Reshaping a nanobody against a Treponema helix-turn-helix protein

The target was a helix-turn-helix domain protein from Treponema, possibly just one domain of the full protein.

Target sequence: MCMQTLRQQFIQNLKFFRKQKGMRQLDLALEIGKSSNYINSIENGKYFPSPETIESIARSLGIEPVRLFVKCEESEKEKIAENVISIEETLRSEVLESIQKAFSKIKNA

Its site spanned helices and adjoining loops, with a mix of charged residues, neutral polar residues and leucines. The binder was a nanobody (VHH) of 121 residues.

Starting binder sequence: EVQLVESGGGLVKPGGSLRLSCAASGFTFSTFDMAWFRQAPGKEREFVSAISIDGRTGYVDSVKGRFTISRDNAKNSLYLQMNSLRAEDTAVYYCAAENYDEEKDEFTQYWGQGTLVTVSS

Residues are numbered sequentially along each chain, without an antibody numbering scheme, and every swap was in the binder. All structures, and every gain or loss in binding, were computed and never checked by experiment. The starting binder served as the first lead.

1. The first design combined D33I in CDR1 with R56W in CDR2. D33 had rested against target L26, while R56 had formed a salt bridge with target D27 close to the like-charged R24. The pair was predicted to diminish binding sharply. No reliable bound arrangement emerged, perhaps because losing the salt bridge outweighed any relief from charge repulsion.

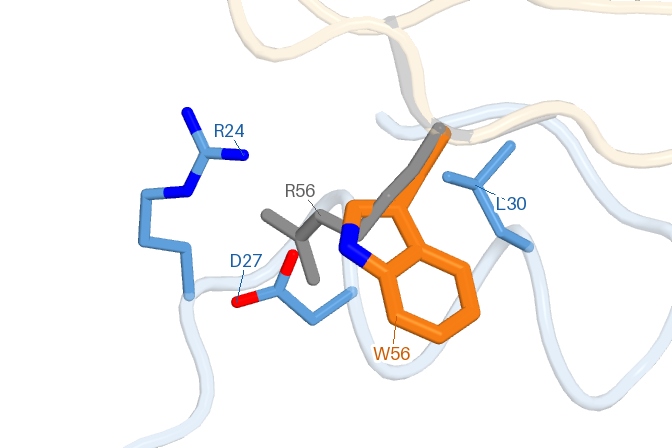
R56W overlaid on the earlier pose near target R24, D27 and L30, with the old side chain gray, the new one orange and target residues blue. The close-ups each come from a single predicted structure, whose polar contacts are dashed; the text goes by what most predictions agree on, which may be fewer bonds.

2. This design carried I53Y and G58V in CDR2 and D105Q in CDR3. The old residues had only grazed the target: I53 at R24, G58 at L30, and D105 at N40 and N44. It came out far behind in the prediction and could not be placed with confidence. Light contact need not mean spare room, and the added bulk may not have fitted.

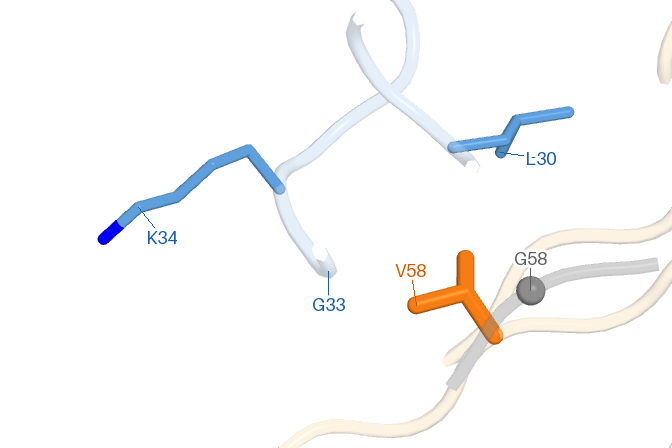
G58V beside target L30, G33 and K34.

3. E102W and D105H replaced two CDR3 acids. E102 had made salt bridges with target R18 and K19, near the like-charged E43, and D105 had brushed target N40 and N44. The design underperformed badly in silico. Its placement was uncertain, possibly because aromatic rings were poor substitutes for acids beside a basic patch.

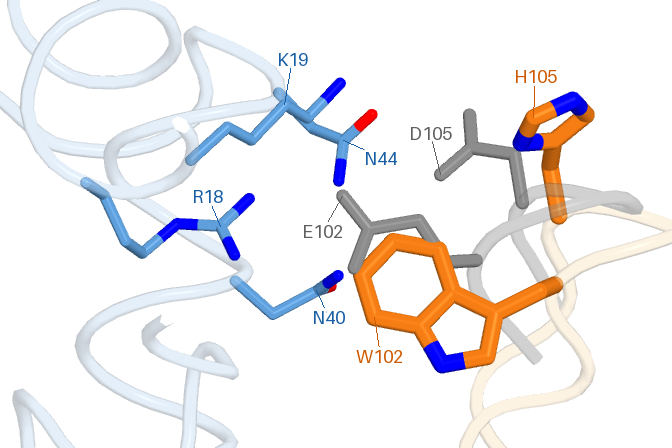
E102W and D105H overlaid on the earlier pose, with target R18, K19, N40 and N44.

4. S52Y, I53Y and F107Y introduced three tyrosines. S52 had lightly touched target R24 and L26, I53 had grazed R24, and F107 in CDR3 had lain against target S36, N37 and N40. The design was far inferior by the score, with no dependable complex. Crowding was a plausible cause, since every swap added size.

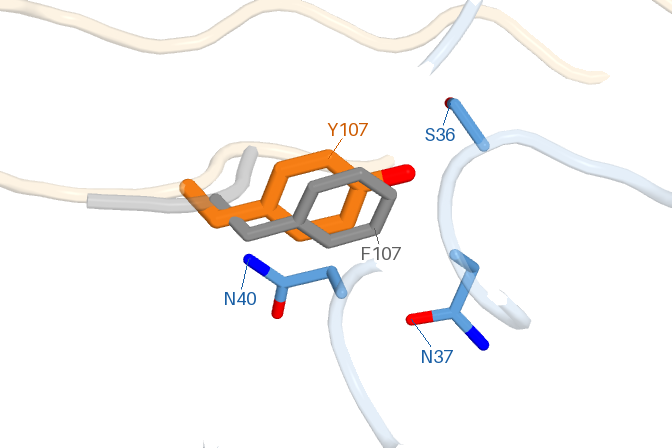
F107Y overlaid on the earlier pose, with target S36, N37 and N40.

5. Y100A and F107I removed two CDR3 rings. Y100 had leaned on target Q25 and N40, and F107 on target S36, N37 and N40. The pair was predicted to boost binding, and this design became the current lead. A100 only skimmed target R24, I107 retained target S36 and N40, and binder D105 gained a backbone hydrogen bond to target N44. Salt bridges from binder D54 to target R24 and binder E102 to target K19 disappeared. Smaller side chains may have let the loop settle closer, though neither swap was tested alone.

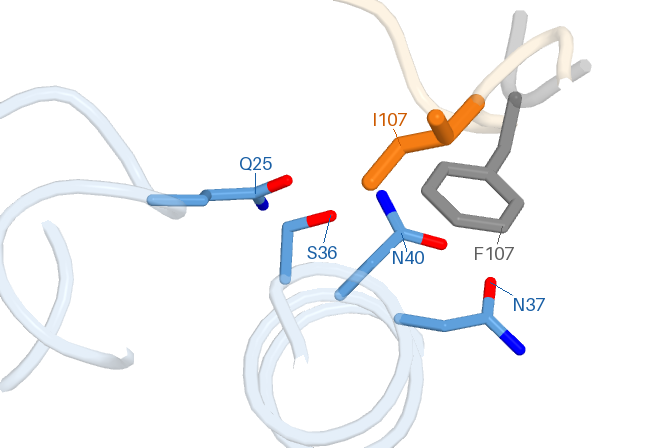
F107I among target Q25, S36, N37 and N40.

6. Next came D33T, D105Y and I107Y. In the current lead, D33 had paired with target R24 and touched L26, the D105 backbone had hydrogen-bonded to target N40 and N44, and I107 had contacted target S36 and N40. The design came out behind in the prediction. Y105 lay against target N40 and N44, Y107 hydrogen-bonded to target N37, and binder D54 regained its salt bridge. These gains apparently did not repay the loss of the D33 salt bridge and the D105 backbone bonds.

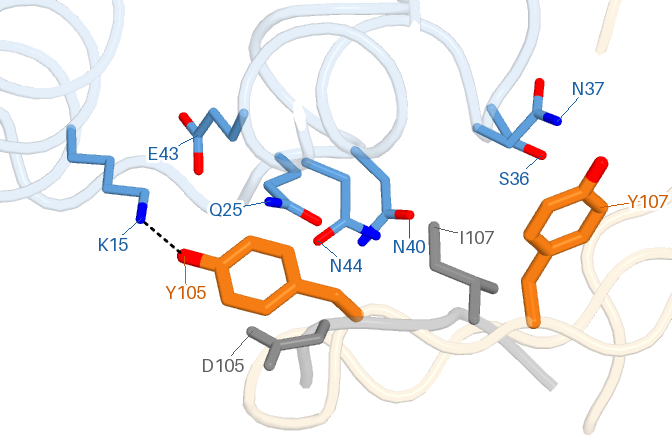
D105Y and I107Y near target S36, N37, N40 and N44.

7. S52R, E98H and K104R were tried together. S52 had skimmed target R24, L26 and L30, E98 in CDR3 had hydrogen-bonded to target S36, and the K104 backbone to target N40. The swaps were predicted to diminish binding greatly, and no trustworthy pose resulted. An arginine beside target R24 could have brought repulsion, while histidine may have failed to replace the glutamate's hydrogen bond.

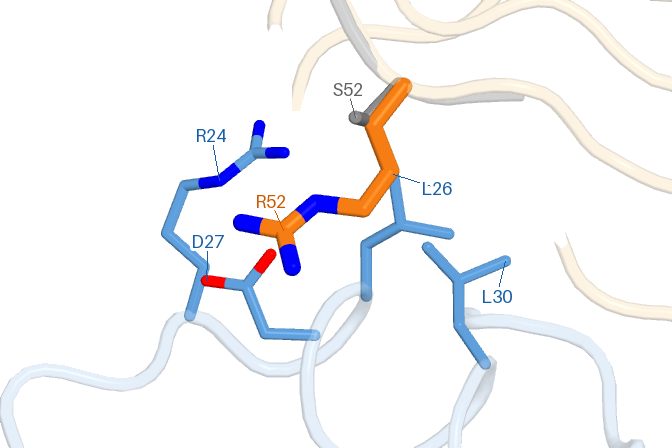
S52R overlaid on the earlier pose, with target R24, L26, D27 and L30.

8. This design made the swaps A50I, K104Q and I107V. A50 in CDR2 had just reached target L26 and L30, the K104 backbone had bonded to target N40, and I107 had rested on target S36 and N40. It underperformed severely in silico. Without a reliable pose the cause stayed unclear, although isoleucine may have been too large at position 50.

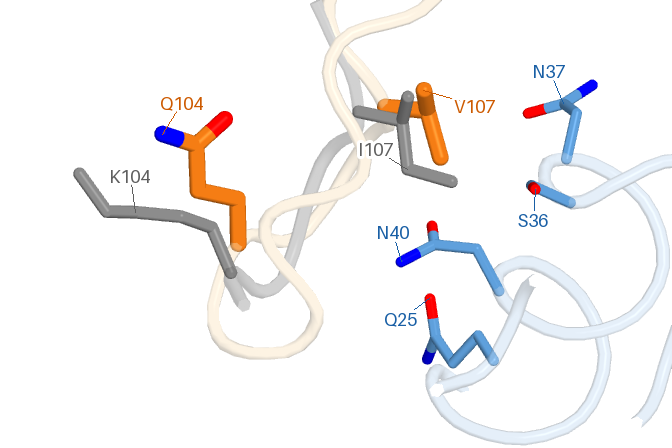
I107V and K104Q with target Q25, S36, N37 and N40.

9. R56V was paired with D105H. R56 had held its salt bridge with target D27, near R24, and the D105 backbone had bonded to target N40 and N44. The design was greatly inferior by the score and found no convincing position on the target. As in design 1, removing the partner of target D27 may have been costly, but the histidine could also have contributed.

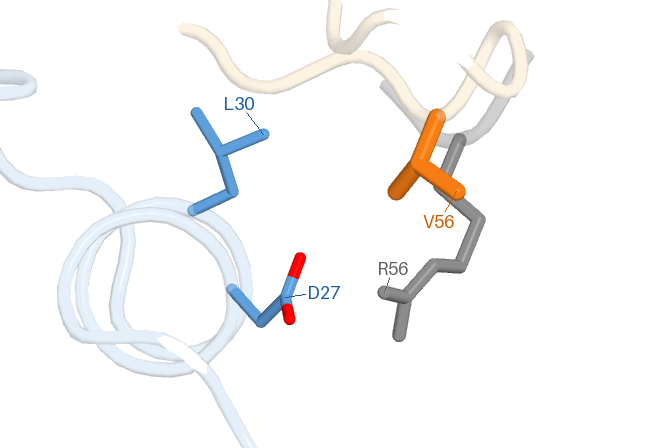
R56V beside target D27 and L30.

10. S52V and K104N altered a serine that had lightly met target R24, L26 and L30, and a lysine whose backbone had bonded to target N40. The design fell far behind in the prediction, with its pose unresolved. Branched valine may have crowded CDR2, or asparagine may have changed the preferred shape of CDR3.

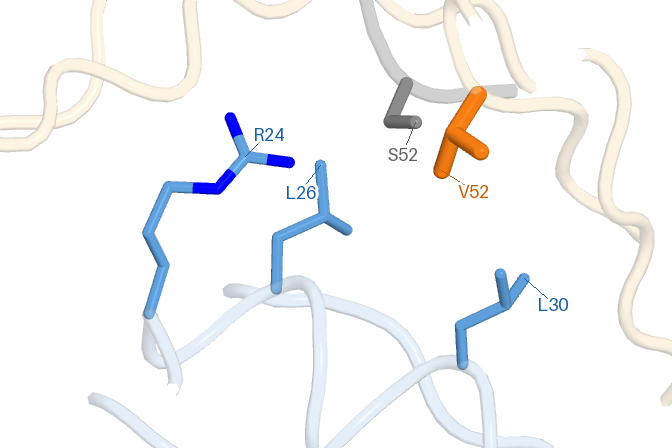
S52V near target R24, L26 and L30.

11. A100S, I107F and T108S all lay in CDR3. A100 had grazed target R24, I107 had contacted target S36 and N40, and T108 had made no lasting contact. The design underperformed in silico. Neither serine held the target, and although F107 added contact with target N37, binder D105 lost its backbone bond to target N44. That bond had appeared when the ring left in design 5, suggesting that bulk here affected how the neighboring backbone sat.

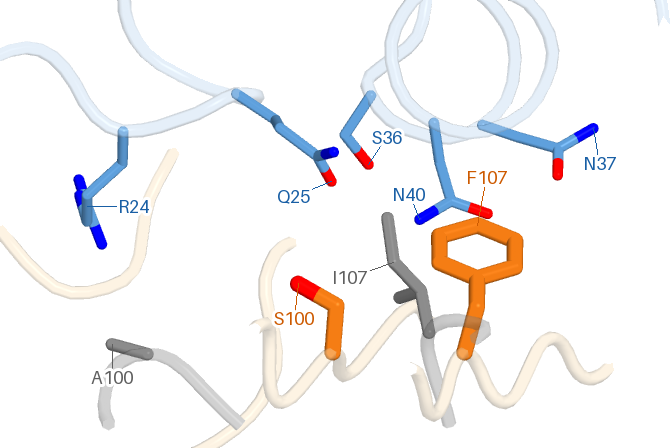
I107F and A100S with target R24, Q25, S36, N37 and N40.

12. D54G, E102D and D105A changed three acids. In the current lead, neither D54 nor E102 had touched the target steadily, while the D105 backbone had bonded to target N40 and N44. The design was superior by the score and became the current lead. D102 formed a salt bridge with target R18, lay against R24 and Q25, and hydrogen-bonded to the Q25 backbone. The A105 backbone bonded to target K46, G54 made no steady contact, and binder R56 no longer sat close to target R24. The shorter acid probably suited its niche, though the three swaps shared the credit.

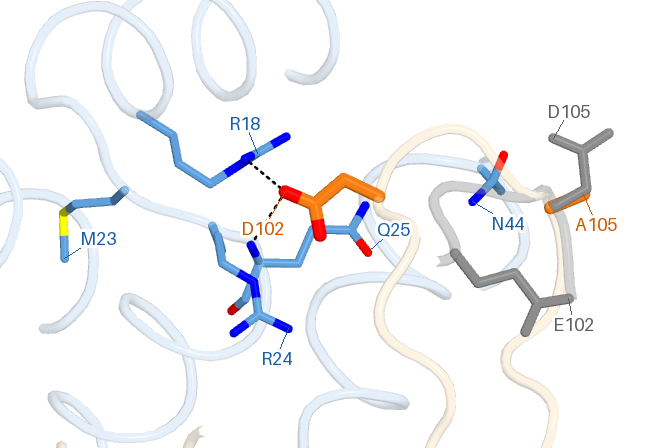
E102D and D105A near target R18, R24, Q25 and N44, with the old binder overlaid on the new pose.

13. This design carried A100S, E103D and I107T. A100 had brushed target R24, E103 had formed a salt bridge with target K19, and I107 had covered target S36, N37 and N40. The swaps were predicted to diminish binding substantially. S100 still brushed its neighbor, but D103 lost steady contact and T107 kept only target N37 and N40. Binder A105 and E106 lost their bonds to target K46, and binder R56 its packing against target D27. Aspartate was probably too short at position 103, and the effects seemed to spread along the loop.

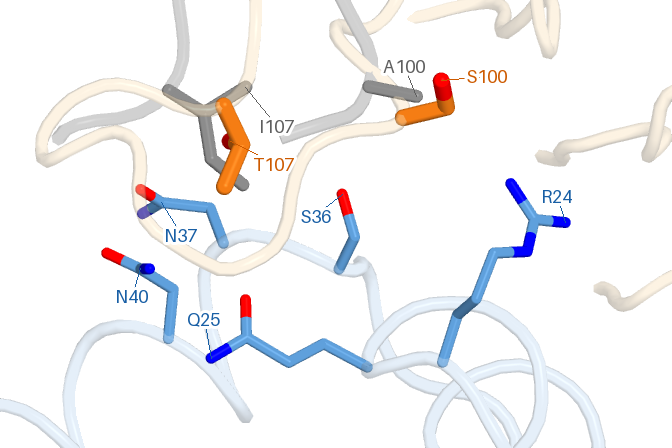
I107T and A100S beside target R24, Q25, S36, N37 and N40.

14. Y59H in CDR2 accompanied I107M. Y59 had made glancing contact with target G33, and I107 had rested on target S36, N37 and N40. The design came out far behind in the prediction. Both new residues touched the same partners as before, so the contacts did not explain the drop.

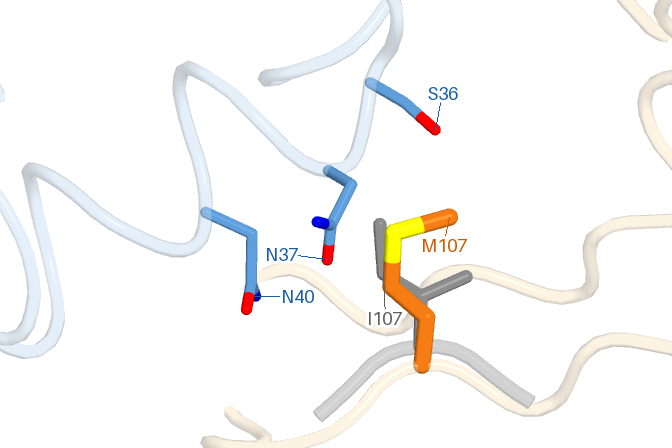
I107M against target S36, N37 and N40.

15. A105S, I107V and Q109Y changed the later part of CDR3. The A105 backbone had bonded to target K46, I107 had contacted target S36, N37 and N40, and Q109 had lacked a steady partner. The design outperformed the current lead in silico and replaced it. S105 kept the backbone bond, and V107 stayed on target N37 and N40. Y109 hydrogen-bonded to target S36 and the N37 backbone while lying against N37, although binder E106 lost its salt bridge with target K46. Tyrosine's reach plausibly extended the interface, perhaps with valine making room, but no swap was isolated.

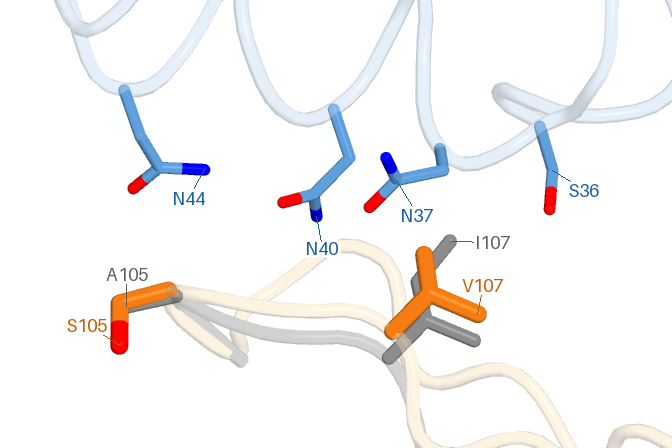
I107V and A105S with target S36, N37, N40 and N44.

16. S52A, E106D and V107I were each chemically modest. S52 had grazed target R24, L26 and L30, the E106 backbone had bonded to target N40, and V107 had touched target N37 and N40. The design was inferior by the score. A52 and I107 kept those contacts, and D106 traded its backbone bond for a salt bridge with target K46. Binder R56 gained a salt bridge with target E31, and binder S105 a backbone bond to target N44. However, binder D102 stopped packing against target Q25, and binder Y109 lost its bond to the target N37 backbone. Close fit may have mattered more than extra charge pairs.

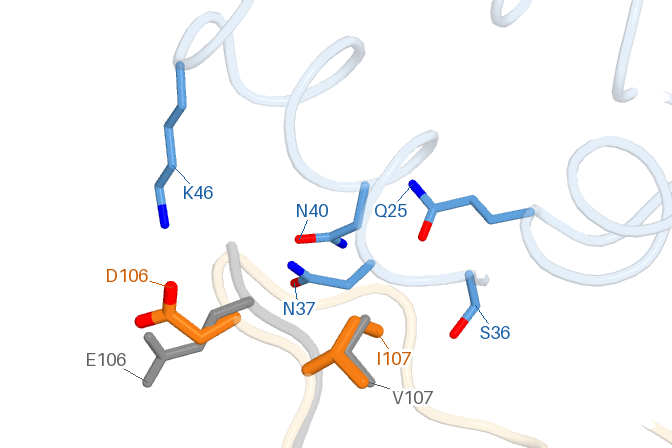
V107I and E106D near target Q25, S36, N37, N40 and K46.

17. G58F, S105H and V107Y each introduced a ring. G58 had skimmed target L30, the S105 backbone had bonded to target K46, and V107 had sat against target N37 and N40. The design underperformed heavily in silico and yielded no credible complex. Excess bulk was a likely cause, in keeping with earlier designs that put larger residues at these positions.

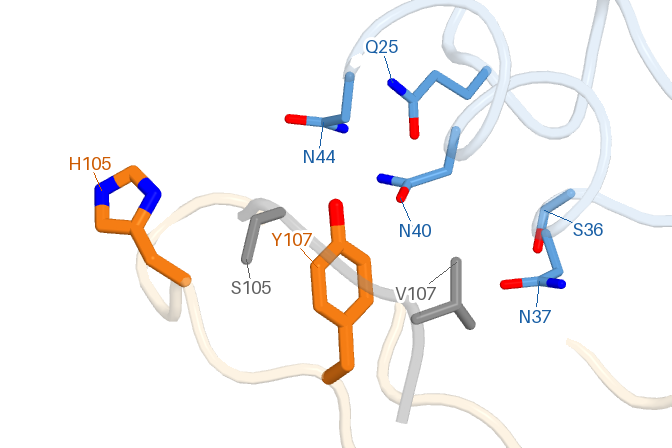
V107Y and S105H overlaid on the earlier pose, with target S36, N37, N40 and N44.

18. This design combined T57V, D102R and E106L. T57 had brushed target L30, D102 had engaged target R18, R24 and Q25, and the E106 backbone had bonded to target N40. The swaps were predicted to diminish binding steeply. V57 kept its light contact, but R102 only lay against target R24 and L106 merely grazed target N40. The backbone bond of binder S105 moved from target K46 to N44. Reversing a charge beside the target's arginines probably contributed to the loss.

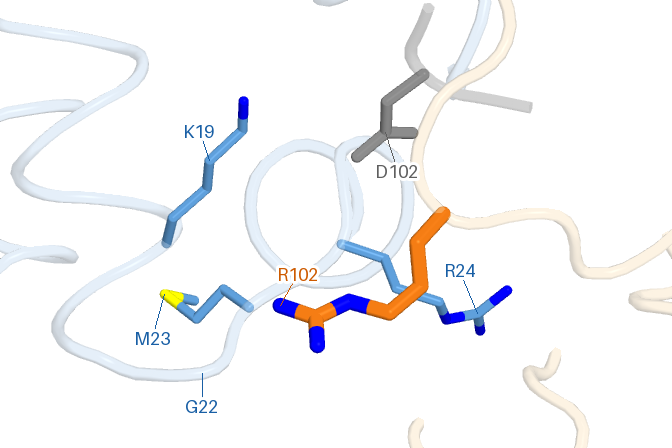
D102R near target K19, G22, M23 and R24, with the old binder overlaid on the new pose.

The best overall was design 15, which came out far ahead of the starting binder in the prediction and had a confidently modelled interface. It carried D54G, Y100A, E102D, D105S, F107V and Q109Y.

Final binder sequence: EVQLVESGGGLVKPGGSLRLSCAASGFTFSTFDMAWFRQAPGKEREFVSAISIGGRTGYVDSVKGRFTISRDNAKNSLYLQMNSLRAEDTAVYYCAAENADDEKSEVTYYWGQGTLVTVSS

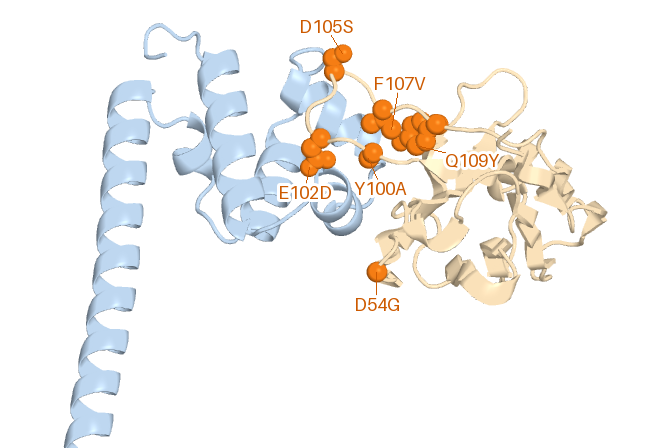
The whole final complex, with the target pale blue, the binder pale orange and side chains that differ from the start as orange spheres.

The predictions favored a binder that complemented the target's charges: D33 facing target R24, R56 facing target D27, D102 facing target R18, and E103 facing target K19. Length seemed to matter too, with a short acid at 102 nestling against target Q25 and a longer one at 103 reaching its lysine.

On the target's neutral polar surface, they favored hydrogen bonds and close packing. Binder E98 and Y109 bonded to target S36, a compact branched hydrophobic residue at 107 covered target N37 and N40, and the backbone of binder residues 104 to 106 met target N40, N44 and K46. Small residues at 100 and 105 accompanied that fit, while framework F37 and F47 rested on the target loop around S35.

The predictions disfavored designs with more bulk at binder positions 50, 52, 53 or 58, rings at 105 or 107, or the loss of the final binder's charge pairs. Because swaps always came in groups, these preferences were inferred from combinations and remained unproven for any single residue.